# A nanobody interface with a bacterial short-chain dehydrogenase

The target was a bacterial NAD(P)-dependent dehydrogenase of the short-subunit alcohol dehydrogenase family, possibly one domain of it. Its site comprised helical surfaces, a histidine-bearing loop and a strand.

Target sequence: MKTLTVIITGASTGIGRAIAALFLEQGHNVVINAAHENNLITAFNELGLHHQLAMVAGDISNISTGKLLVETAVARFGAVDVLVNNAGIFEAKPFLEVDEAYLDRFLNINLKGTFFTTQAAIT

Starting nanobody (VHH): QVQLQESGGGLVQAGGSLRLSCAASGTTFRIIASGWYRQAPGKERELVASIFINGRTNYADSVKGRFTISRDNAKNTVYLQMNSLKPEDTAVYYCAVSSLDRRTPVAGEMYWGQGTQVTVSS

Here is the predicted structure of the unmutated complex.
């Protein structure tokens, strides 16, 4: 079975962390990402001291985060085979209370971040 | 970079005890997890015990109740106390650490010691 190198965004909790655990359990290399460093360190420690695990803290809405994720995966594991675009925000907010800044934040993380992380991974 | 210096291995009779030490130096990095792996002839390297920055510890099922991992933060040293040793504990034991680069948001770089032989005779 081929060892894959997998990047997972939004991996500090929930579905993202569970995906990371499954890939590690199957013998694959995993780079996890989340916006908040302390939360990501907690997830990193809960996944265990594992030689196939790396992390990159950063907000995927920042193009440099996607670039650093790919650079880390290549430097540590030699490849990028799979990108799991799991990062995103969801907040229930009354429709009439949504302002441009809130909508822009949502779009920058969920859409722009996904686009540029994918763009970095293909190169 | 992080440098690891291991000590404490050797030959011991079954039922005996050994204490392994791993001193870390050269730290421009914050160490977020430390542990011990072992590799017996013909087997894959396996995690034996780990200790995390928050003090939480984990152990392989095969060593629970017999081995204790601990840390002296003042000396940057991690210990593995191995009691009630069995012949199947015979292996090369490797100290391993995972660190966070204080200058970048990247972690998970693993640093390894040179390995120390533990041999448990009947």
């Amino acid at each position: 079975m081929k060892t894959l190198t997998v990047i997972i965004t939004g991996a500090s909790t929930g579905i993202g962390r569970a995906i990371a655990a499954l890939f590690l359990e199957q013998g694959h290399n995993v780079v996890i990402n989340a916006a908040h460093e302390n939360n990501l360190i907690t997830a990193f420690n809960e996944l265990g001291l594992h030689h196939q695990l790396a992390m990159v803290a950063g907000d995927i809405s920042n193009i440099s985060t996607g670039k650093l994720l790919v650079e880390t995966a290549v430097a540590r594991f030699g490849a990028v085979d799979v990108l799991v675009n799991n990062a995103g925000i969801f907040e229930a907010k009354p429709f009439l209370e949504v302002d441009e800044a809130y909508l822009d934040r949502f779009l920058n993380i969920n859409l722009k971040g996904t686009f540029f992380t994918t763009q970095a991974a293909i190169t | 970079q992080v440098q690891l210096q291991e000590s404490g291995g050797g030959l011991v009779q079954a039922g005996g005890s050994l204490r392994l030490s791993c001193a870390a130096s050269g730290t421009t990095f914050r160490i977020i997890a430390s542990g011990w792996y072992r590799q017996a002839p013909g087997k894959e390297r396996e995690l034996v015990a780990s200790i995390f920055i928050n003090g939480r510890t984990n152990y392989a099922d095969s060593v629970k109740g017999r081995f204790t991992i601990s840390r002296d933060n003042a000396k940057n040293t991690v210990y593995l106390q191995m009691n009630s040793l069995k012949p199947e504990d015979t292996a090369v034991y490797y100290c391993a650490v995972s660190s966070l680069d204080r200058r970048t948001p990247v972690a998970g770089e693993m640093y390894w010691g040179q390995g120390t032989q533990v041999t448990v005779s009947s």

All structures and binding outcomes were computed predictions, not measurements. Numbering is sequential along each chain rather than by an antibody scheme. Each step changed binder residues in the parent, the best design up to that point.

## The target's strand and histidine loop

Step 1 introduced I32L/A33G/V106P. Binder I32 had rested on target F44, A33 had grazed target L49, and V106 had met target L68. Predicted binding suffered, and the parent was kept. The variant had no reliable pose, so contacts could not explain the loss.

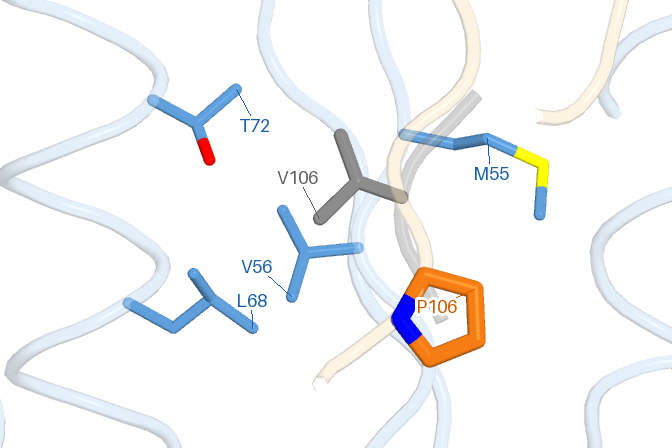
V106P overlaid on the parent's pose near target M55, V56 and L68, with the old side chain gray, the new orange and target residues blue. In every panel, a dashed line is a polar contact in that particular model; the text follows the consensus of the predictions, so the two can differ.

Step 2 made I32L/A107V/M110F. I32 had touched target F44, A107 had shared a backbone hydrogen bond with target M55, and M110 had lain against target L49 and H51. The combination was predicted to strengthen binding greatly and became the parent. L32 additionally reached target M55, V107 moved to target L68, and F110 covered target L49, H50 and H51. Binder Y37 gained a hydrogen bond to target H51, while G108 lost one to target R76. A flat, rigid ring plausibly suited the histidine loop better than flexible methionine, although no change was isolated.

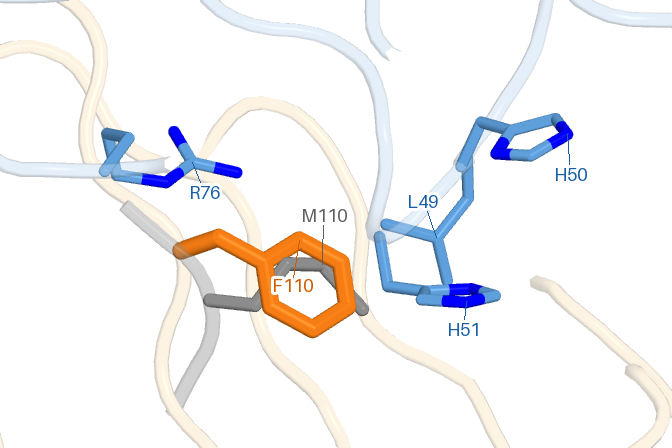
M110F beside target L49, H50, H51 and R76.

Step 3 tested A33Y/V97M/F110L. A33 had contacted target F44 and L49, V97 had lacked a steady partner, and F110 had covered the target loop. In predicted binding, the variant was far inferior to the parent. It could not be placed confidently; tyrosine may have overfilled the space around alanine.

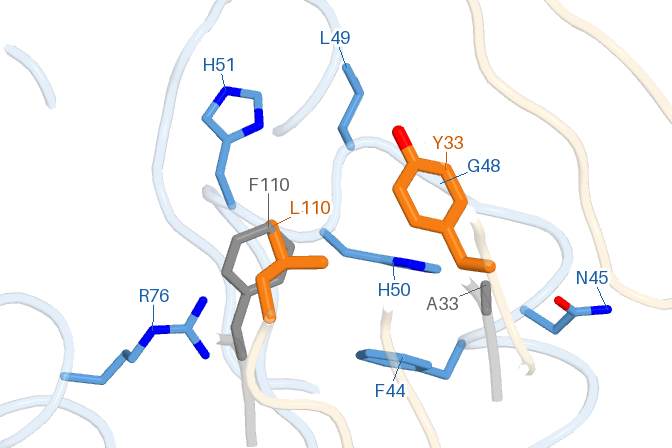
F110L and A33Y near target F44, L49, H50 and H51.

Step 4 combined F52L/S98A/F110M. F52 in CDR2 had spanned target F44, N45 and G48, S98 had adjoined target F44, and F110 had occupied the loop. Modelled engagement faded sharply, leaving no dependable pose. Returning to methionine may have undone part of the earlier gain.

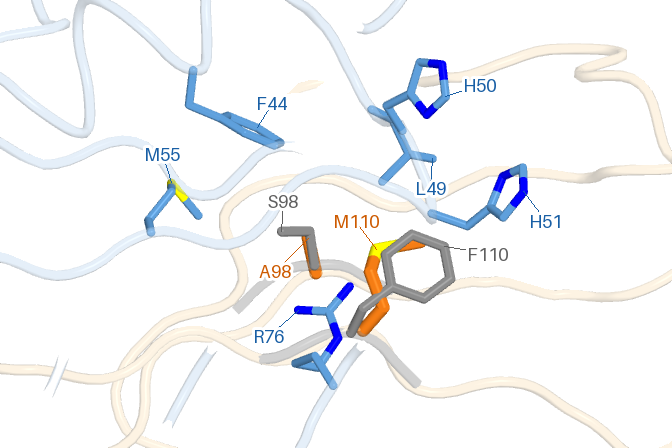
F110M and S98A overlaid on the parent's pose near target F44, L49 and H51.

Step 5 made R56K/V106N/F110W. Binder R56 had hydrogen-bonded to the backbone of target N45, V106 had met target E37 and A57, and F110 had faced the loop. With these changes, the predicted complex was much weaker. Its geometry was uncertain, but tryptophan may have been too large, or asparagine too polar.

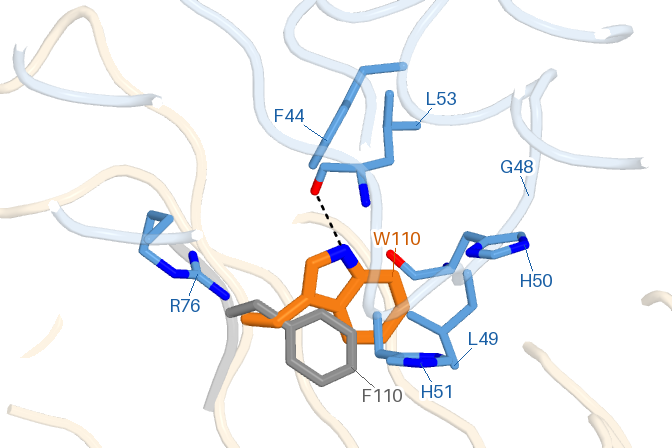
F110W among target F44, L49, H50 and H51.

## The surface around target F44 and L49

Step 6 introduced G35M/F52Y/V107Y. G35 had skimmed target L49, F52 had covered target F44, N45 and G48, and V107 had touched target L68. Computed binding suffered heavily. No settled pose emerged, and enlarging all three residues may have crowded the interface.

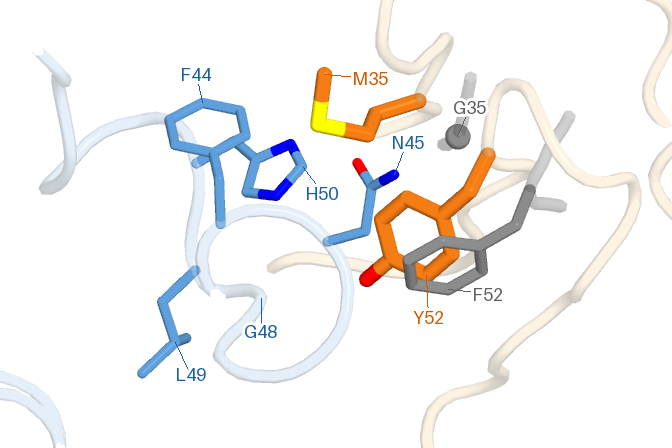
F52Y and G35M near target F44, N45, G48 and L49.

Step 7 tested A33G/F52L/V106P. A33 had contacted target F44 and L49, F52 had lain over target F44, N45 and G48, and V106 had touched target E37 and paired with the backbone of A57. The set was predicted to strengthen binding and was carried forward. G33 made only marginal contact, L52 kept phenylalanine's partners, and P106 retained the backbone bond. Binder R30 and N54 gained contacts with target I41 and N45, respectively. Smaller side chains may have let the helix sit closer while proline stiffened CDR3. Each change had appeared in a losing combination, suggesting that its companions mattered.

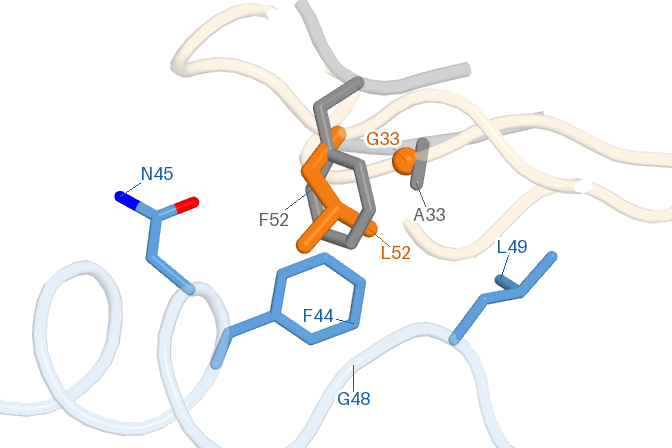
F52L and A33G beside target F44, N45, G48 and L49.

Step 8 made T28S/P106V/F110I. T28 had lacked steady contact, P106 had bonded to target A57, and F110 had covered the loop. The variant was expected to bind far less well than its new parent. V106 and I110 kept the same partners, but binder R30 lost target I41, L32 lost target M55, and Y37 exchanged a hydrogen bond to target H51 for one to L49. Branched isoleucine perhaps seated the loop differently from a ring.

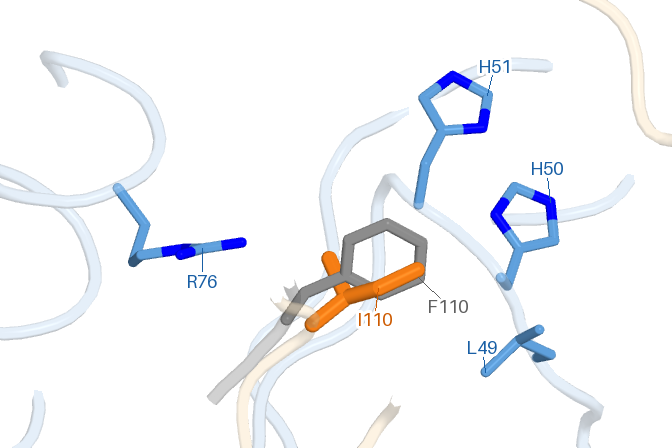
F110I beside target L49, H50, H51 and R76.

Step 9 combined F29L/G108S/F110M. F29 had no stable partner, G108 had paired with the backbone of target M55, and F110 had spanned target L49 to H51. Predicted engagement fell steeply. S108 added a hydrogen bond to target M55 and contact with F44, but M110 missed target L49 and binder L32 lost target I41 and M55. The lost hydrophobic packing may have outweighed the added bond.

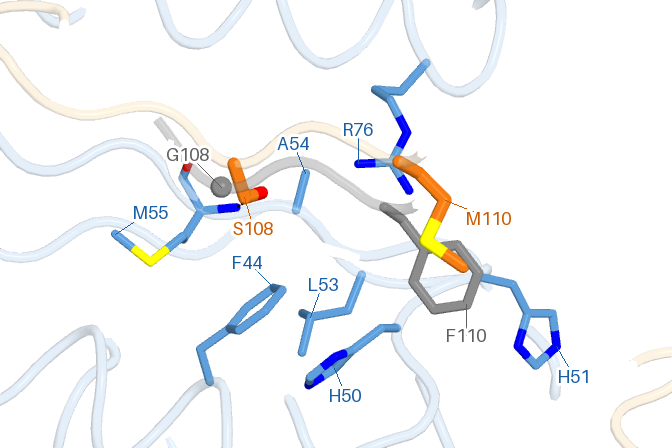
F110M and G108S near target F44, H50, H51 and M55.

## The helix bearing target I41 and N45

Step 10 introduced L32K/I53N/P105N. L32 had nestled among target I41, F44 and M55, I53 had brushed target I41 and N45, and P105 had rested on target A57 and L68. The modelled complex was much weaker and lacked a reliable arrangement. Charged or polar groups probably suited these largely nonpolar patches poorly.

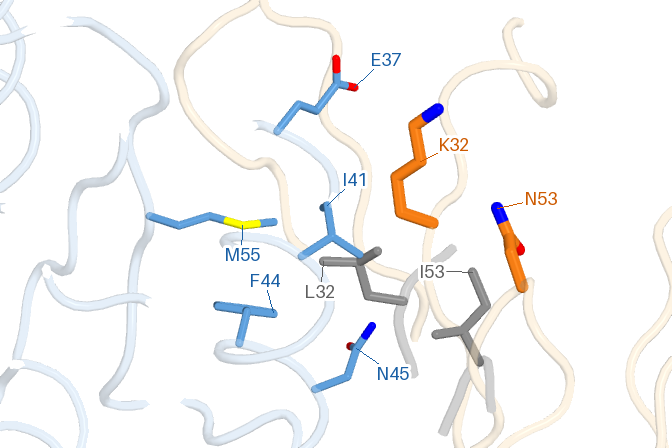
L32K and I53N near target I41, F44, N45 and M55.

Step 11 tested R30H/L32F/P105V. R30 had touched target I41, L32 target I41, F44 and M55, and P105 target A57 and L68. Predicted binding suffered greatly. H30 disengaged, F32 met target N45 instead of M55, and V105 scarcely reached proline's partners. Shape thus appeared to matter alongside hydrophobicity.

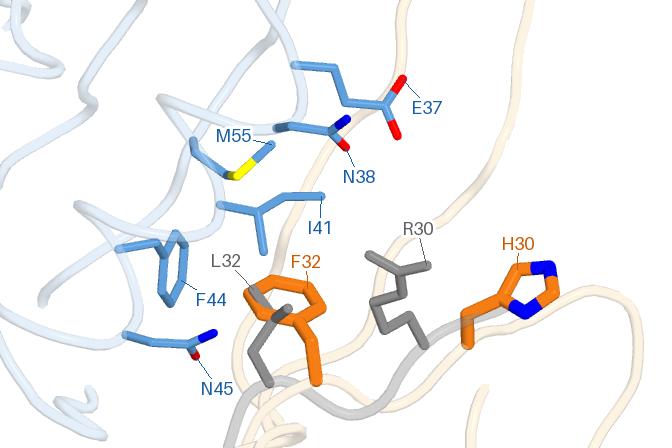
L32F and R30H near target I41, F44, N45 and M55.

Step 12 made N54R/P106V/F110L, at residues that had contacted target N45, A57 and the loop, respectively. These changes were predicted to weaken binding severely. R54 found no steady partner, V106 kept the backbone bond, and L110 missed target H50. A new salt bridge from binder E109 to target R76 apparently could not compensate.

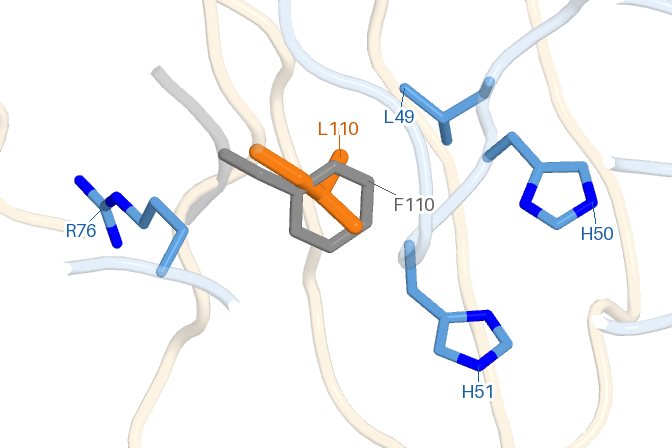
F110L beside target L49, H50, H51 and R76.

Step 13 combined G33D/L52R/F110I. G33 had grazed target F44 and L49, L52 had covered target F44, N45 and G48, and F110 had occupied the loop. In computed binding, the variant fell far below the parent. The pose shifted: D33 touched target N45, R52 barely reached it, and I110 spread to target F44, L53 and R76. Charges beside a hydrophobic surface may have displaced the binder.

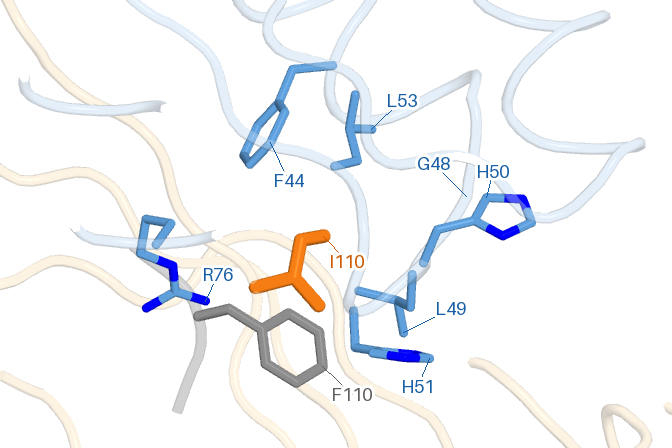
F110I among target F44, L49, H50, H51, L53 and R76.

## The hydrophobic patches and their polar rim

Step 14 introduced S34Y/S50W/V107L. Binder S50 had contacted target L49, which S34 had only skimmed, and V107 had met target L68. Expected engagement dropped sharply, with no trustworthy pose. Two large aromatics may not have fitted where serines had been.

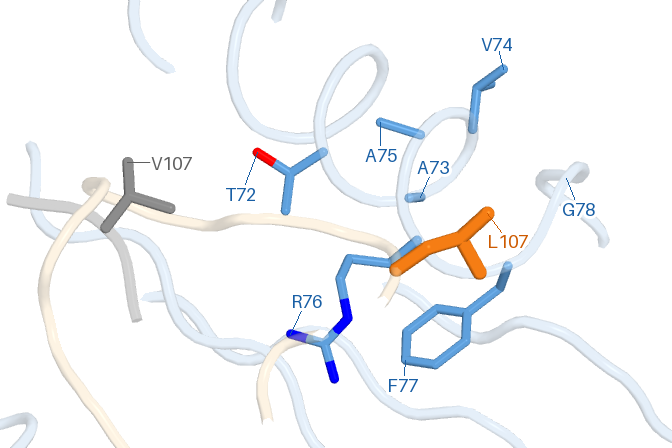
V107L overlaid on the parent's pose near target T72, R76 and F77.

Step 15 tested I53S/D101L/R102L. I53 had brushed target I41 and N45, D101 had lacked steady contact, and R102 had formed a salt bridge with target E37. Once these were introduced, the predicted complex was far weaker. Its pose was unresolved, but removing the charge pair was a plausible cost.

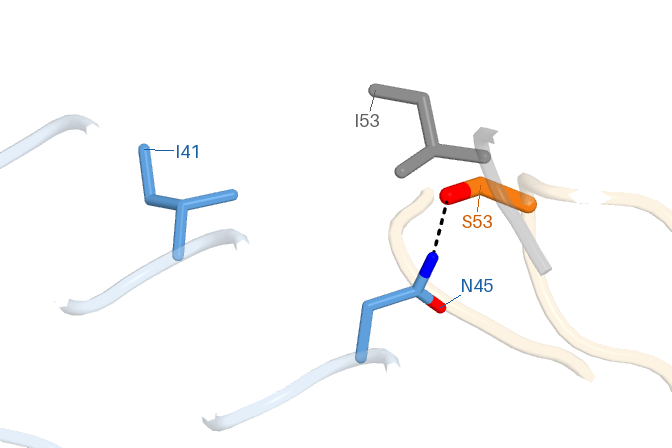
I53S beside target I41 and N45.

Step 16 made N54E/R56M/S98I. Binder N54 had touched target N45, R56 had hydrogen-bonded to that residue's backbone, and S98 had adjoined target F44. Modelled binding suffered badly. E54 formed a hydrogen bond to target N45 and I98 added target L49, but M56 and binder R30 lost their contacts. Methionine's side chain cannot donate arginine's hydrogen bond, which may have contributed.

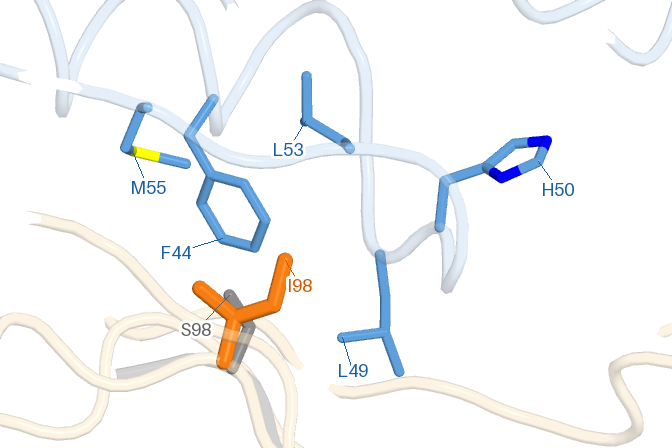
S98I near target F44, L49 and M55.

Step 17 combined P105L/P106A/F110P. Both prolines had lain against target A57, P105 also against target L68, and F110 against the loop. The set was predicted to weaken binding greatly. No clear pose resulted, perhaps because CDR3 lost both its shape and its aromatic contact.

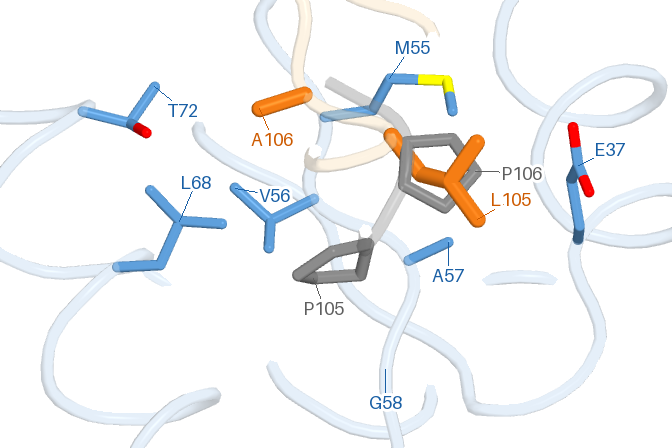
P105L and P106A near target V56, A57 and L68.

Step 18 introduced I53S/R102L/E109I. I53 had grazed target I41 and N45, R102 had paired with target E37, and E109 had barely reached target R76. The variant's predicted binding was far inferior to the parent's. S53 gained a hydrogen bond to target N45, but L102 and I109 made no steady contact, and binder R30, L32 and L52 each lost packing. The missing salt bridge was again a possible cause, although R102L was never separated from I53S.

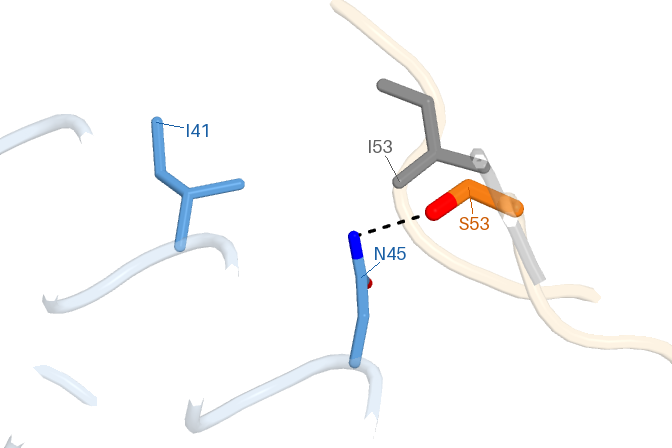
I53S with target I41 and N45.

## What the target favored

The best design came from step 7 and carried I32L/A33G/F52L/V106P/A107V/M110F. It was predicted to bind far better than the start, with moderate confidence in the modelled interface.

Final sequence: QVQLQESGGGLVQAGGSLRLSCAASGTTFRILGSGWYRQAPGKERELVASILINGRTNYADSVKGRFTISRDNAKNTVYLQMNSLKPEDTAVYYCAVSSLDRRTPPVGEFYWGQGTQVTVSS

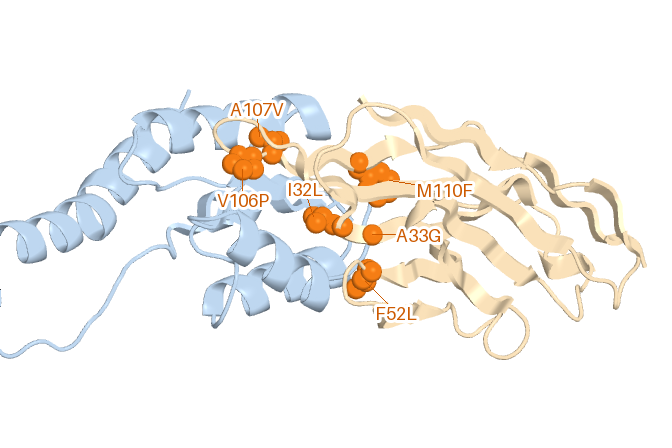
The final complex, with the target pale blue, the binder pale orange and side chains differing from the start as orange spheres.

The predictions favored phenylalanine at binder position 110 against target L49, H50 and H51, supported by framework Y37 and W112. Every variant replacing it fared much worse, although each carried other changes too. Around target F44, they favored binder leucines at 32 and 52 with a small residue at 33. Along the target strand and L68, they favored compact P105, P106, V107 and G108, with backbone hydrogen bonds to target A57 and M55. At the rim, binder R102 paired with target E37, and R56 with the backbone of target N45.

The predictions disfavored combinations that placed charges at binder 32, 33 or 52, added bulk at 33 to 35 or 50, or removed the rim arginines. Extra polar contacts did not rescue predicted binding when hydrophobic packing was lost.